# Reading a nanobody interface with adenosylmethionine decarboxylase

The target was adenosylmethionine decarboxylase from Bacteroidota, or possibly one domain of it.

Target sequence: MVGKHFILDVFECDERSISFVKSIQELCNNLVKVLELKKVEEAYKQFQPVGVTGILLLEESHLSIHTWPEKRYVALDIFSCKSFDTSKVEDLVIQCFQTKILKPTLIDRG

Starting nanobody, numbered sequentially along the chain: EVQLLESGGGEVQPGGSLRLSCAASGFTSEKVALSWYRQAPGKQREWVSTIFSRGLAFYAESVKGRFTISRDNAKNTLYLQMSSLRAEDTAVYYCATLKQPWGDLFGFDGLYWGQGTLVTVKP

In silico complex, binder last:
């Protein structure tokens, strides 16, 4: 085993919270801080009229996020070679997207 | 309208305990993080603790192990149990929550604030 892949489907999200790069960037910054990860690079794409794709390269891992405001849905992926607390991810998502309807999946890789 | 009202402050001896409360209204707390901040005389306001809607809590290093944050979502109330109090804990304590759910959770901008409650730890 070389790492864990946390896959989080988030439903019934607050539409405003998932529509624009600024709000997704704030979530990703909070995640990196709370999980004690180190961000190396990042890229965000703003879709029109709403919707965001975000990708973070972390020191030994990555994070990706895709939002569909029209569906009030977010797909969040975190892969890391280091252990991280998935409940912290869930709590930040609940705060940021104002929903408790989550579908987490944790997969061992390697 | 969002309102936050702190109570429970007072004077206490070093090593003593005190419990603060914050009554929140104008929003439903079940999905939002709630925080305590404090401001000692002549100092900048500092973050103390944050609790998330499901009970996950974070603490400033200076209070870790001595303070316990908790919440009662049914009463829309936030608590801070303080123990092993020290003179350096003397401050006005503020309840706070984000105006926008995507804001900086540990920062100072974009927050609703209460009026504060004074805690004095006597020598």

All structures and outcomes here were predicted by computer, and none was measured in an experiment.

## The CDR1 and CDR2 side chains

The first candidate changed Arg54 to Ser in the nanobody's CDR2 loop, and predicted binding was much weaker. The arginine had formed salt bridges with the target's Glu90 and Asp91 while lying against Ile94. Serine was probably too short to cover that patch, although no reliable bound structure emerged to confirm this.

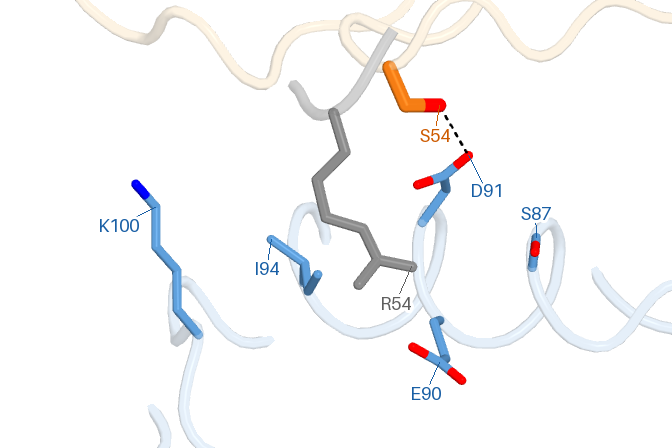
Arg54 to Ser, with the old side chain in gray, the new one in orange and target residues, including Glu90, Asp91 and Ile94, in blue. Here and below, any dashes link polar atoms that lie close in one sampled model; some don't hold up in repeat predictions, and the text doesn't count them.

Changing Lys31 to Thr in CDR1 also lowered predicted affinity sharply. Lysine had rested against the target's Gln98 and Thr99 and hydrogen-bonded to the backbone of Gln98, a loop residue. The variant's placement was uncertain, but a short, branched threonine would plausibly struggle to reach that far.

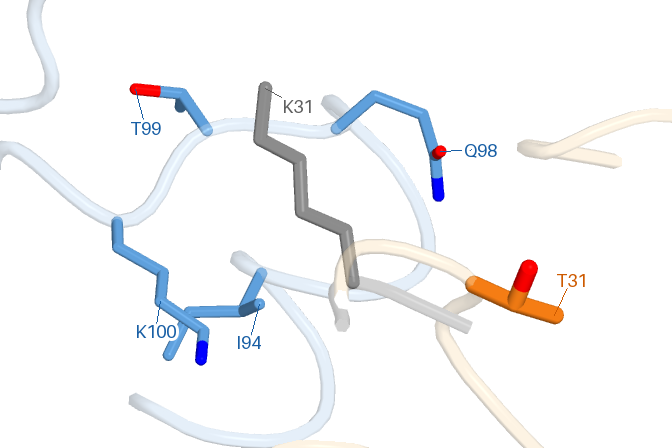
Lys31 to Thr, overlaid on the earlier pose beside target Gln98 and Thr99.

With Phe52 to His in CDR2, predicted binding was far weaker. The phenyl ring had sat against Asp91, Leu92 and Gln95 on a target helix. Histidine gave no dependable complex, perhaps because its polar ring suited the surface around Leu92 poorly.

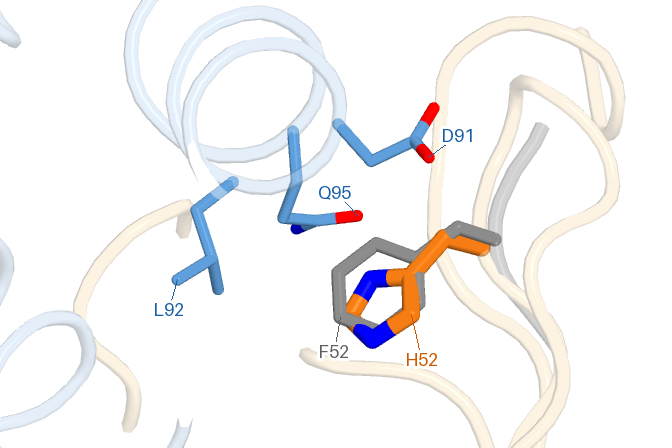
Phe52 to His, overlaid on the earlier pose near target Asp91, Leu92 and Gln95.

## The phenylalanines of CDR3

Next came Phe106 to Ile, and predicted affinity fell steeply. Phenylalanine had made a hydrophobic contact with the target's Val34, whereas the variant could not be placed with confidence. Since isoleucine is hydrophobic too, the ring's reach or flat shape may have mattered.

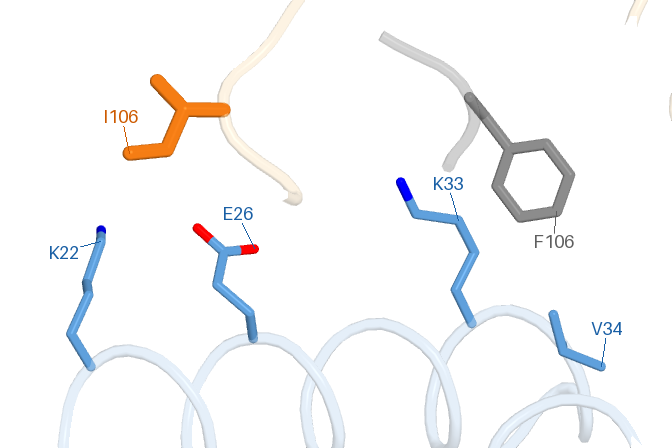
Phe106 to Ile, superimposed on the earlier pose near target Lys33 and Val34.

Two residues along, Phe108 to Pro made predicted binding stronger, and this candidate replaced the start as the best design so far. Neither residue touched the target consistently, so contacts did not explain the gain. Proline restricts the backbone and may have steadied CDR3.

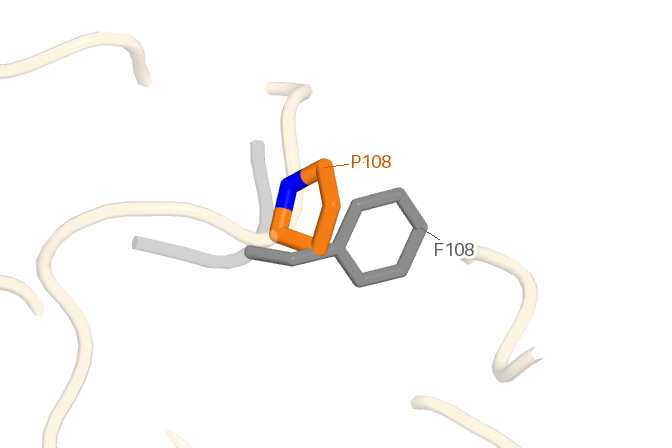
Phe108 to Pro, with no target residue close enough to draw.

## Position 54 and the surrounding loops

On the Pro108 background, Arg54 to Thr gave a much lower predicted affinity. Arginine's contacts with the target's Glu90, Asp91 and Ile94 gave way to an uncertain binding arrangement. Like serine, threonine offered neither the length nor the charge of arginine.

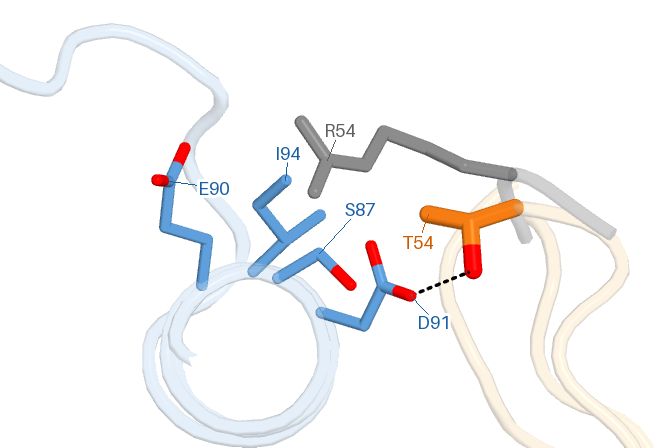
Arg54 to Thr beside target Glu90, Asp91 and Ile94.

One candidate combined Glu30 to Lys and Val32 to Gln in CDR1, Phe58 to Tyr in CDR2, and Trp102 to Gln in CDR3. Predicted binding was far weaker, with no trustworthy structure. Previously, Glu30's backbone had bonded to target Lys100, Val32 had grazed target Gln95 and Gln98, and Phe58 had leaned on target Val34 and Lys88. Trp102 had covered the target's Arg16, Ser17, Ser23 and Glu26. Losing that broad ring could have been costly, but the four effects were inseparable.

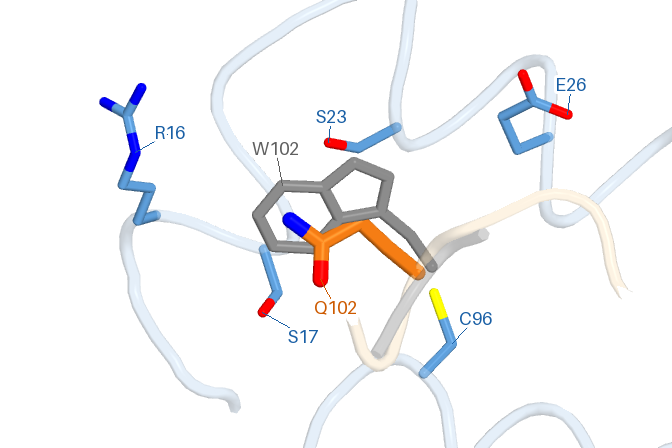
Trp102 to Gln among target Arg16, Ser17, Ser23 and Glu26.

After Arg54 to Lys, predicted affinity again fell sharply. Lysine kept a positive charge for the target's Glu90 and Asp91, yet yielded no convincing complex. Charge alone therefore seemed insufficient, and arginine's flat, branched tip may have fitted this surface better.

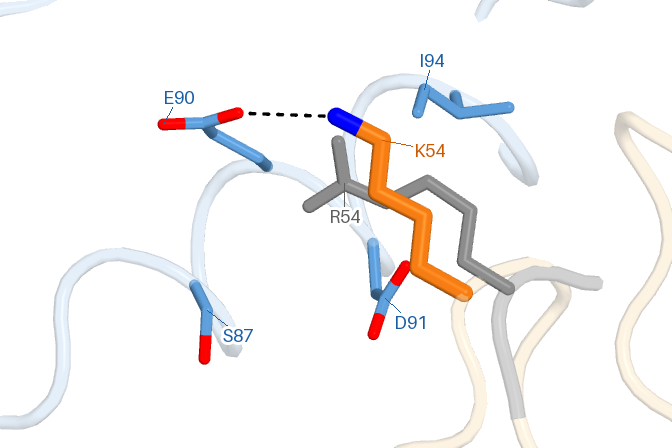
Arg54 to Lys near target Glu90, Asp91 and Ile94.

## CDR1 beside the target's Gln98

Changing Val32 to Ala made predicted binding much stronger, and Ala32 joined Pro108 in the best design so far. Both side chains only brushed the target's Gln95 and Gln98. The backbones of binder Glu30 and Lys31 even lost their hydrogen bonds to target Lys100 and Gln98, respectively. The contacts offered no clear explanation, though a smaller residue may have let CDR1 settle more comfortably.

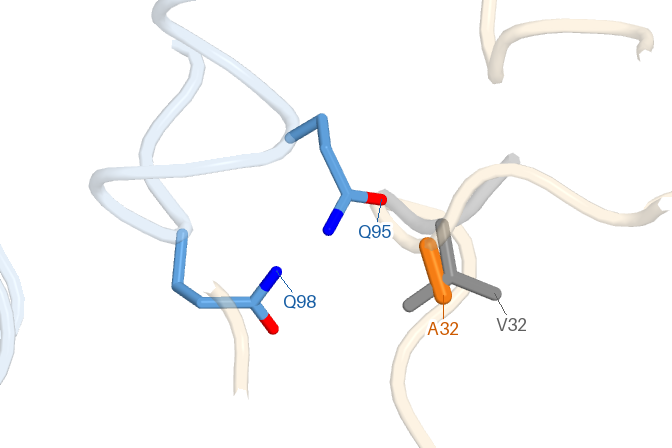
Val32 to Ala beside target Gln95 and Gln98.

Next door, Lys31 to Arg left predicted affinity about the same and was not kept. Both residues lay against the target's Ile94, Gln98 and Thr99. Arginine added a hydrogen bond to the Gln98 backbone but gave up contact with Lys100, apparently an even trade.

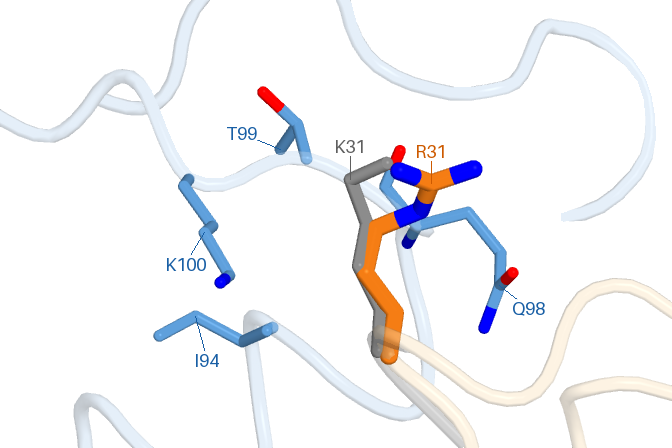
Lys31 to Arg with target Ile94, Gln98, Thr99 and Lys100.

## Across the target's helices

Ser29 to Asn, Ala33 to Leu, Arg54 to Ser and Pro101 to Ser, spanning all three CDRs, together made predicted binding far weaker. Ser29 had hydrogen-bonded to target Gln98, and the backbones of Ala33 and Pro101 to target Gln95. Arg54 had held its salt bridges and a bond to the backbone of target Ser87. The new contacts were unresolved. Ser54 had already fared badly alone, but the others could also have contributed.

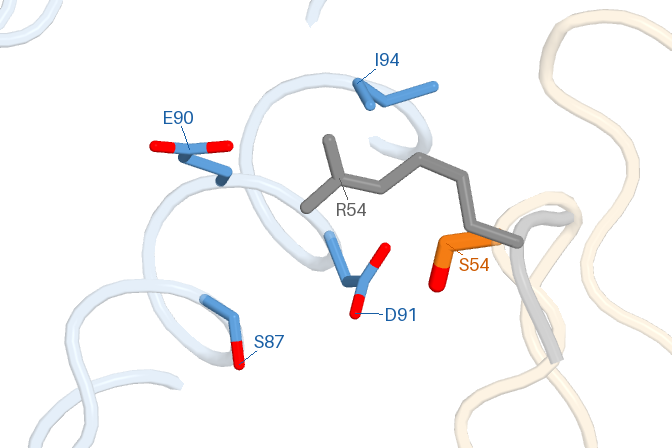
Arg54 to Ser, laid onto the earlier pose near target Ser87, Glu90, Asp91 and Ile94.

Another candidate joined Phe52 to Val and Leu56 to Gln in CDR2 with Gly103 to Tyr and Phe106 to Glu in CDR3. Its predicted affinity was much lower and its position unclear. Phe52 and Leu56 had covered the target helix from Lys88 to Gln95, Gly103's backbone had bonded to target Asn30, and Phe106 had met target Val34. Lost hydrophobic surface and crowding at the former glycine were both possible causes.

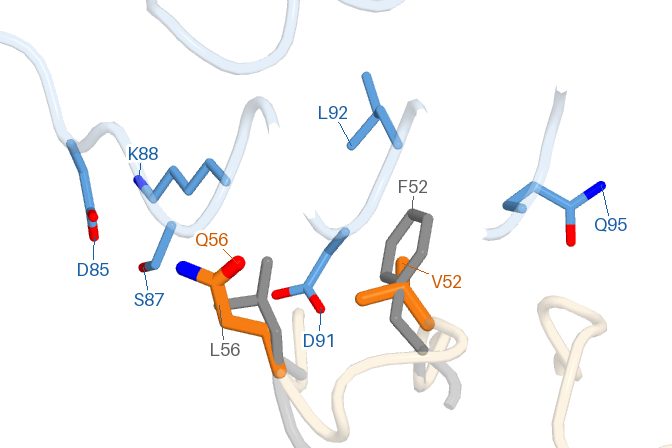
Phe52 to Val and Leu56 to Gln, overlaid on the earlier pose along target Lys88, Asp91, Leu92 and Gln95.

With Ser53 to Glu, Phe58 to Tyr, Pro101 to Val and Gly103 to Asn, predicted affinity fell a long way. Ser53 had only skimmed target Ile94 and Lys100, Phe58 had touched target Val34 and Lys88, and the two CDR3 residues had supplied backbone hydrogen bonds. Replacing a proline and a glycine might have reshaped that loop, but no reliable structure showed which substitution mattered.

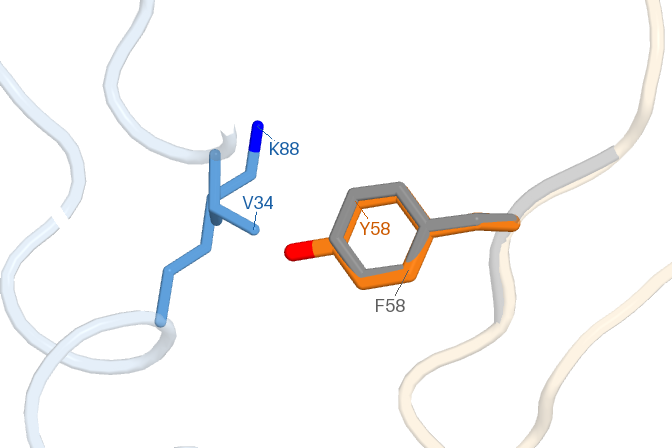
Phe58 to Tyr, superimposed on the earlier pose beside target Val34 and Lys88.

## Around the target's Gln95

On its own, Ala33 to Thr in CDR1 made predicted binding much weaker. Alanine had nestled against the target's Gln95 and hydrogen-bonded to it through the backbone. The variant found no well-defined placement, suggesting little room there for a branched side chain.

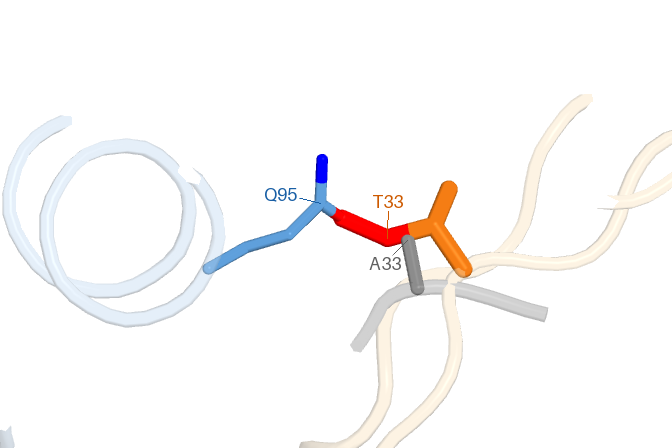
Ala33 to Thr next to target Gln95.

Ser29 to Phe, Lys31 to Arg, Phe52 to Leu and Phe58 to Leu came together, and predicted affinity rose, making this the best design so far. Arg31 formed backbone hydrogen bonds to target Gln95 and Gln98 and also bonded to Gln98's backbone. Leu52 kept phenylalanine's partners, Leu58 retained target Val34 but not Lys88, and Phe29 lost serine's bond to target Gln98 without gaining a steady contact.

Elsewhere, binder Ser53 gained hydrogen bonds to target Gln95, Arg54 lost its salt bridges and its bond to target Ser87, and binder Asp104 approached the target's similarly charged Glu26. Richer hydrogen bonding around Gln95 may have outweighed these costs, though no single substitution could take the credit.

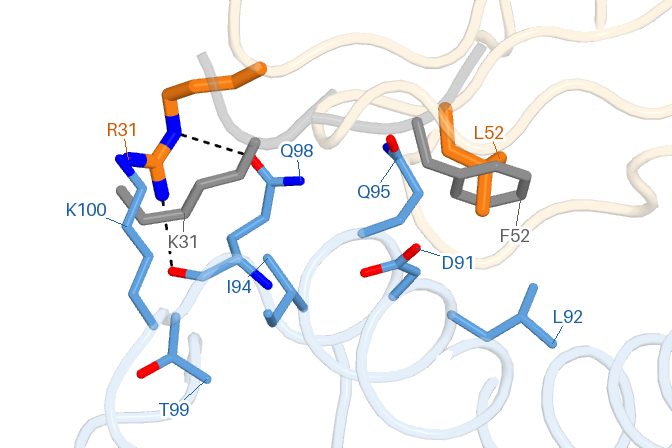
Lys31 to Arg and Phe52 to Leu with target Asp91, Leu92, Gln95 and Gln98.

From that design, Arg31 to Leu, Ala33 to His, Leu58 to Tyr and Pro101 to Asn gave far lower predicted affinity. Arg31 and Ala33 had both bonded to target Gln95, Leu58 had touched target Val34, and Pro101 had rested on target Gln98. The new complex was too uncertain to interpret, although leucine lacks arginine's polar tip and histidine might have crowded Gln95.

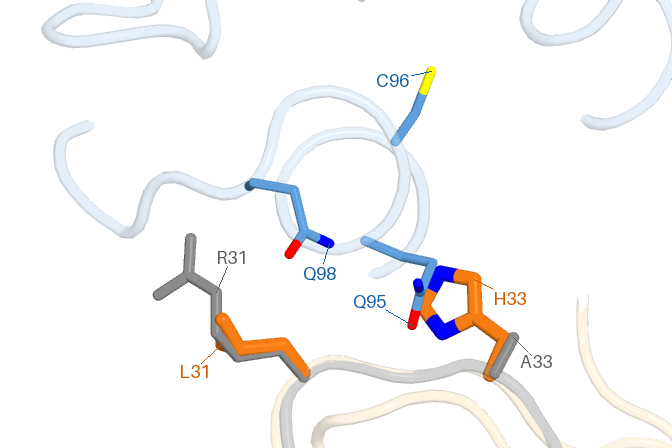
Ala33 to His and Arg31 to Leu, overlaid on the earlier pose near target Gln95, Cys96 and Gln98.

## The interface as a whole

The best design overall carried Phe29, Arg31, Ala32, Leu52, Leu58 and Pro108, and its predicted binding was much stronger than that of the start.

Final nanobody: EVQLLESGGGEVQPGGSLRLSCAASGFTFERAALSWYRQAPGKQREWVSTILSRGLALYAESVKGRFTISRDNAKNTLYLQMSSLRAEDTAVYYCATLKQPWGDLFGPDGLYWGQGTLVTVKP

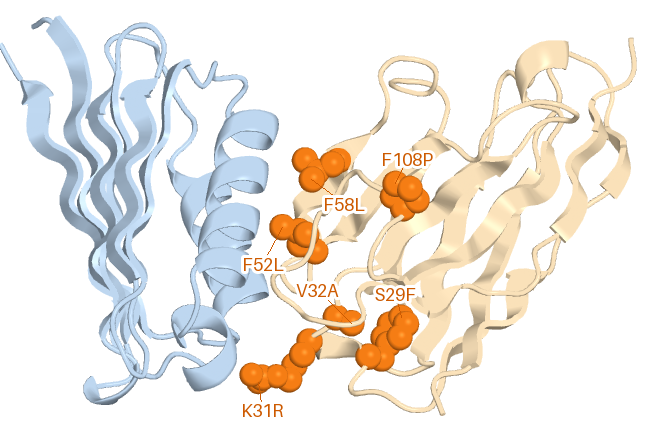
The final complex, with the target in pale blue, the binder in pale orange and side chains that differ from the start as orange spheres.

The predictions favored a binder that surrounded the target's Gln95 and Gln98 with hydrogen bonds, here from positions 31, 33 and 53. That went with a long, basic side chain at 31 and small ones at 33 and 53. Along the target's helices, they favored phenylalanine or leucine at 52 and 58, alongside Leu56. Arginine was preferred at 54, even though its salt bridges did not persist. In CDR3, Trp102 and Phe106 supplied aromatic contacts, while the Gly103 and Leu105 backbones bonded to target Asn30. Ala32 and Pro108 raised predicted affinity with little or no direct contact.

The substitutions to avoid, by these predictions, were threonine at 31 or 33, histidine at 52, isoleucine at 106, and serine, threonine or lysine at 54. Tyrosine at 58 and replacements at 101 to 103 appeared only in combinations with much weaker predicted binding, so the case against each was less certain.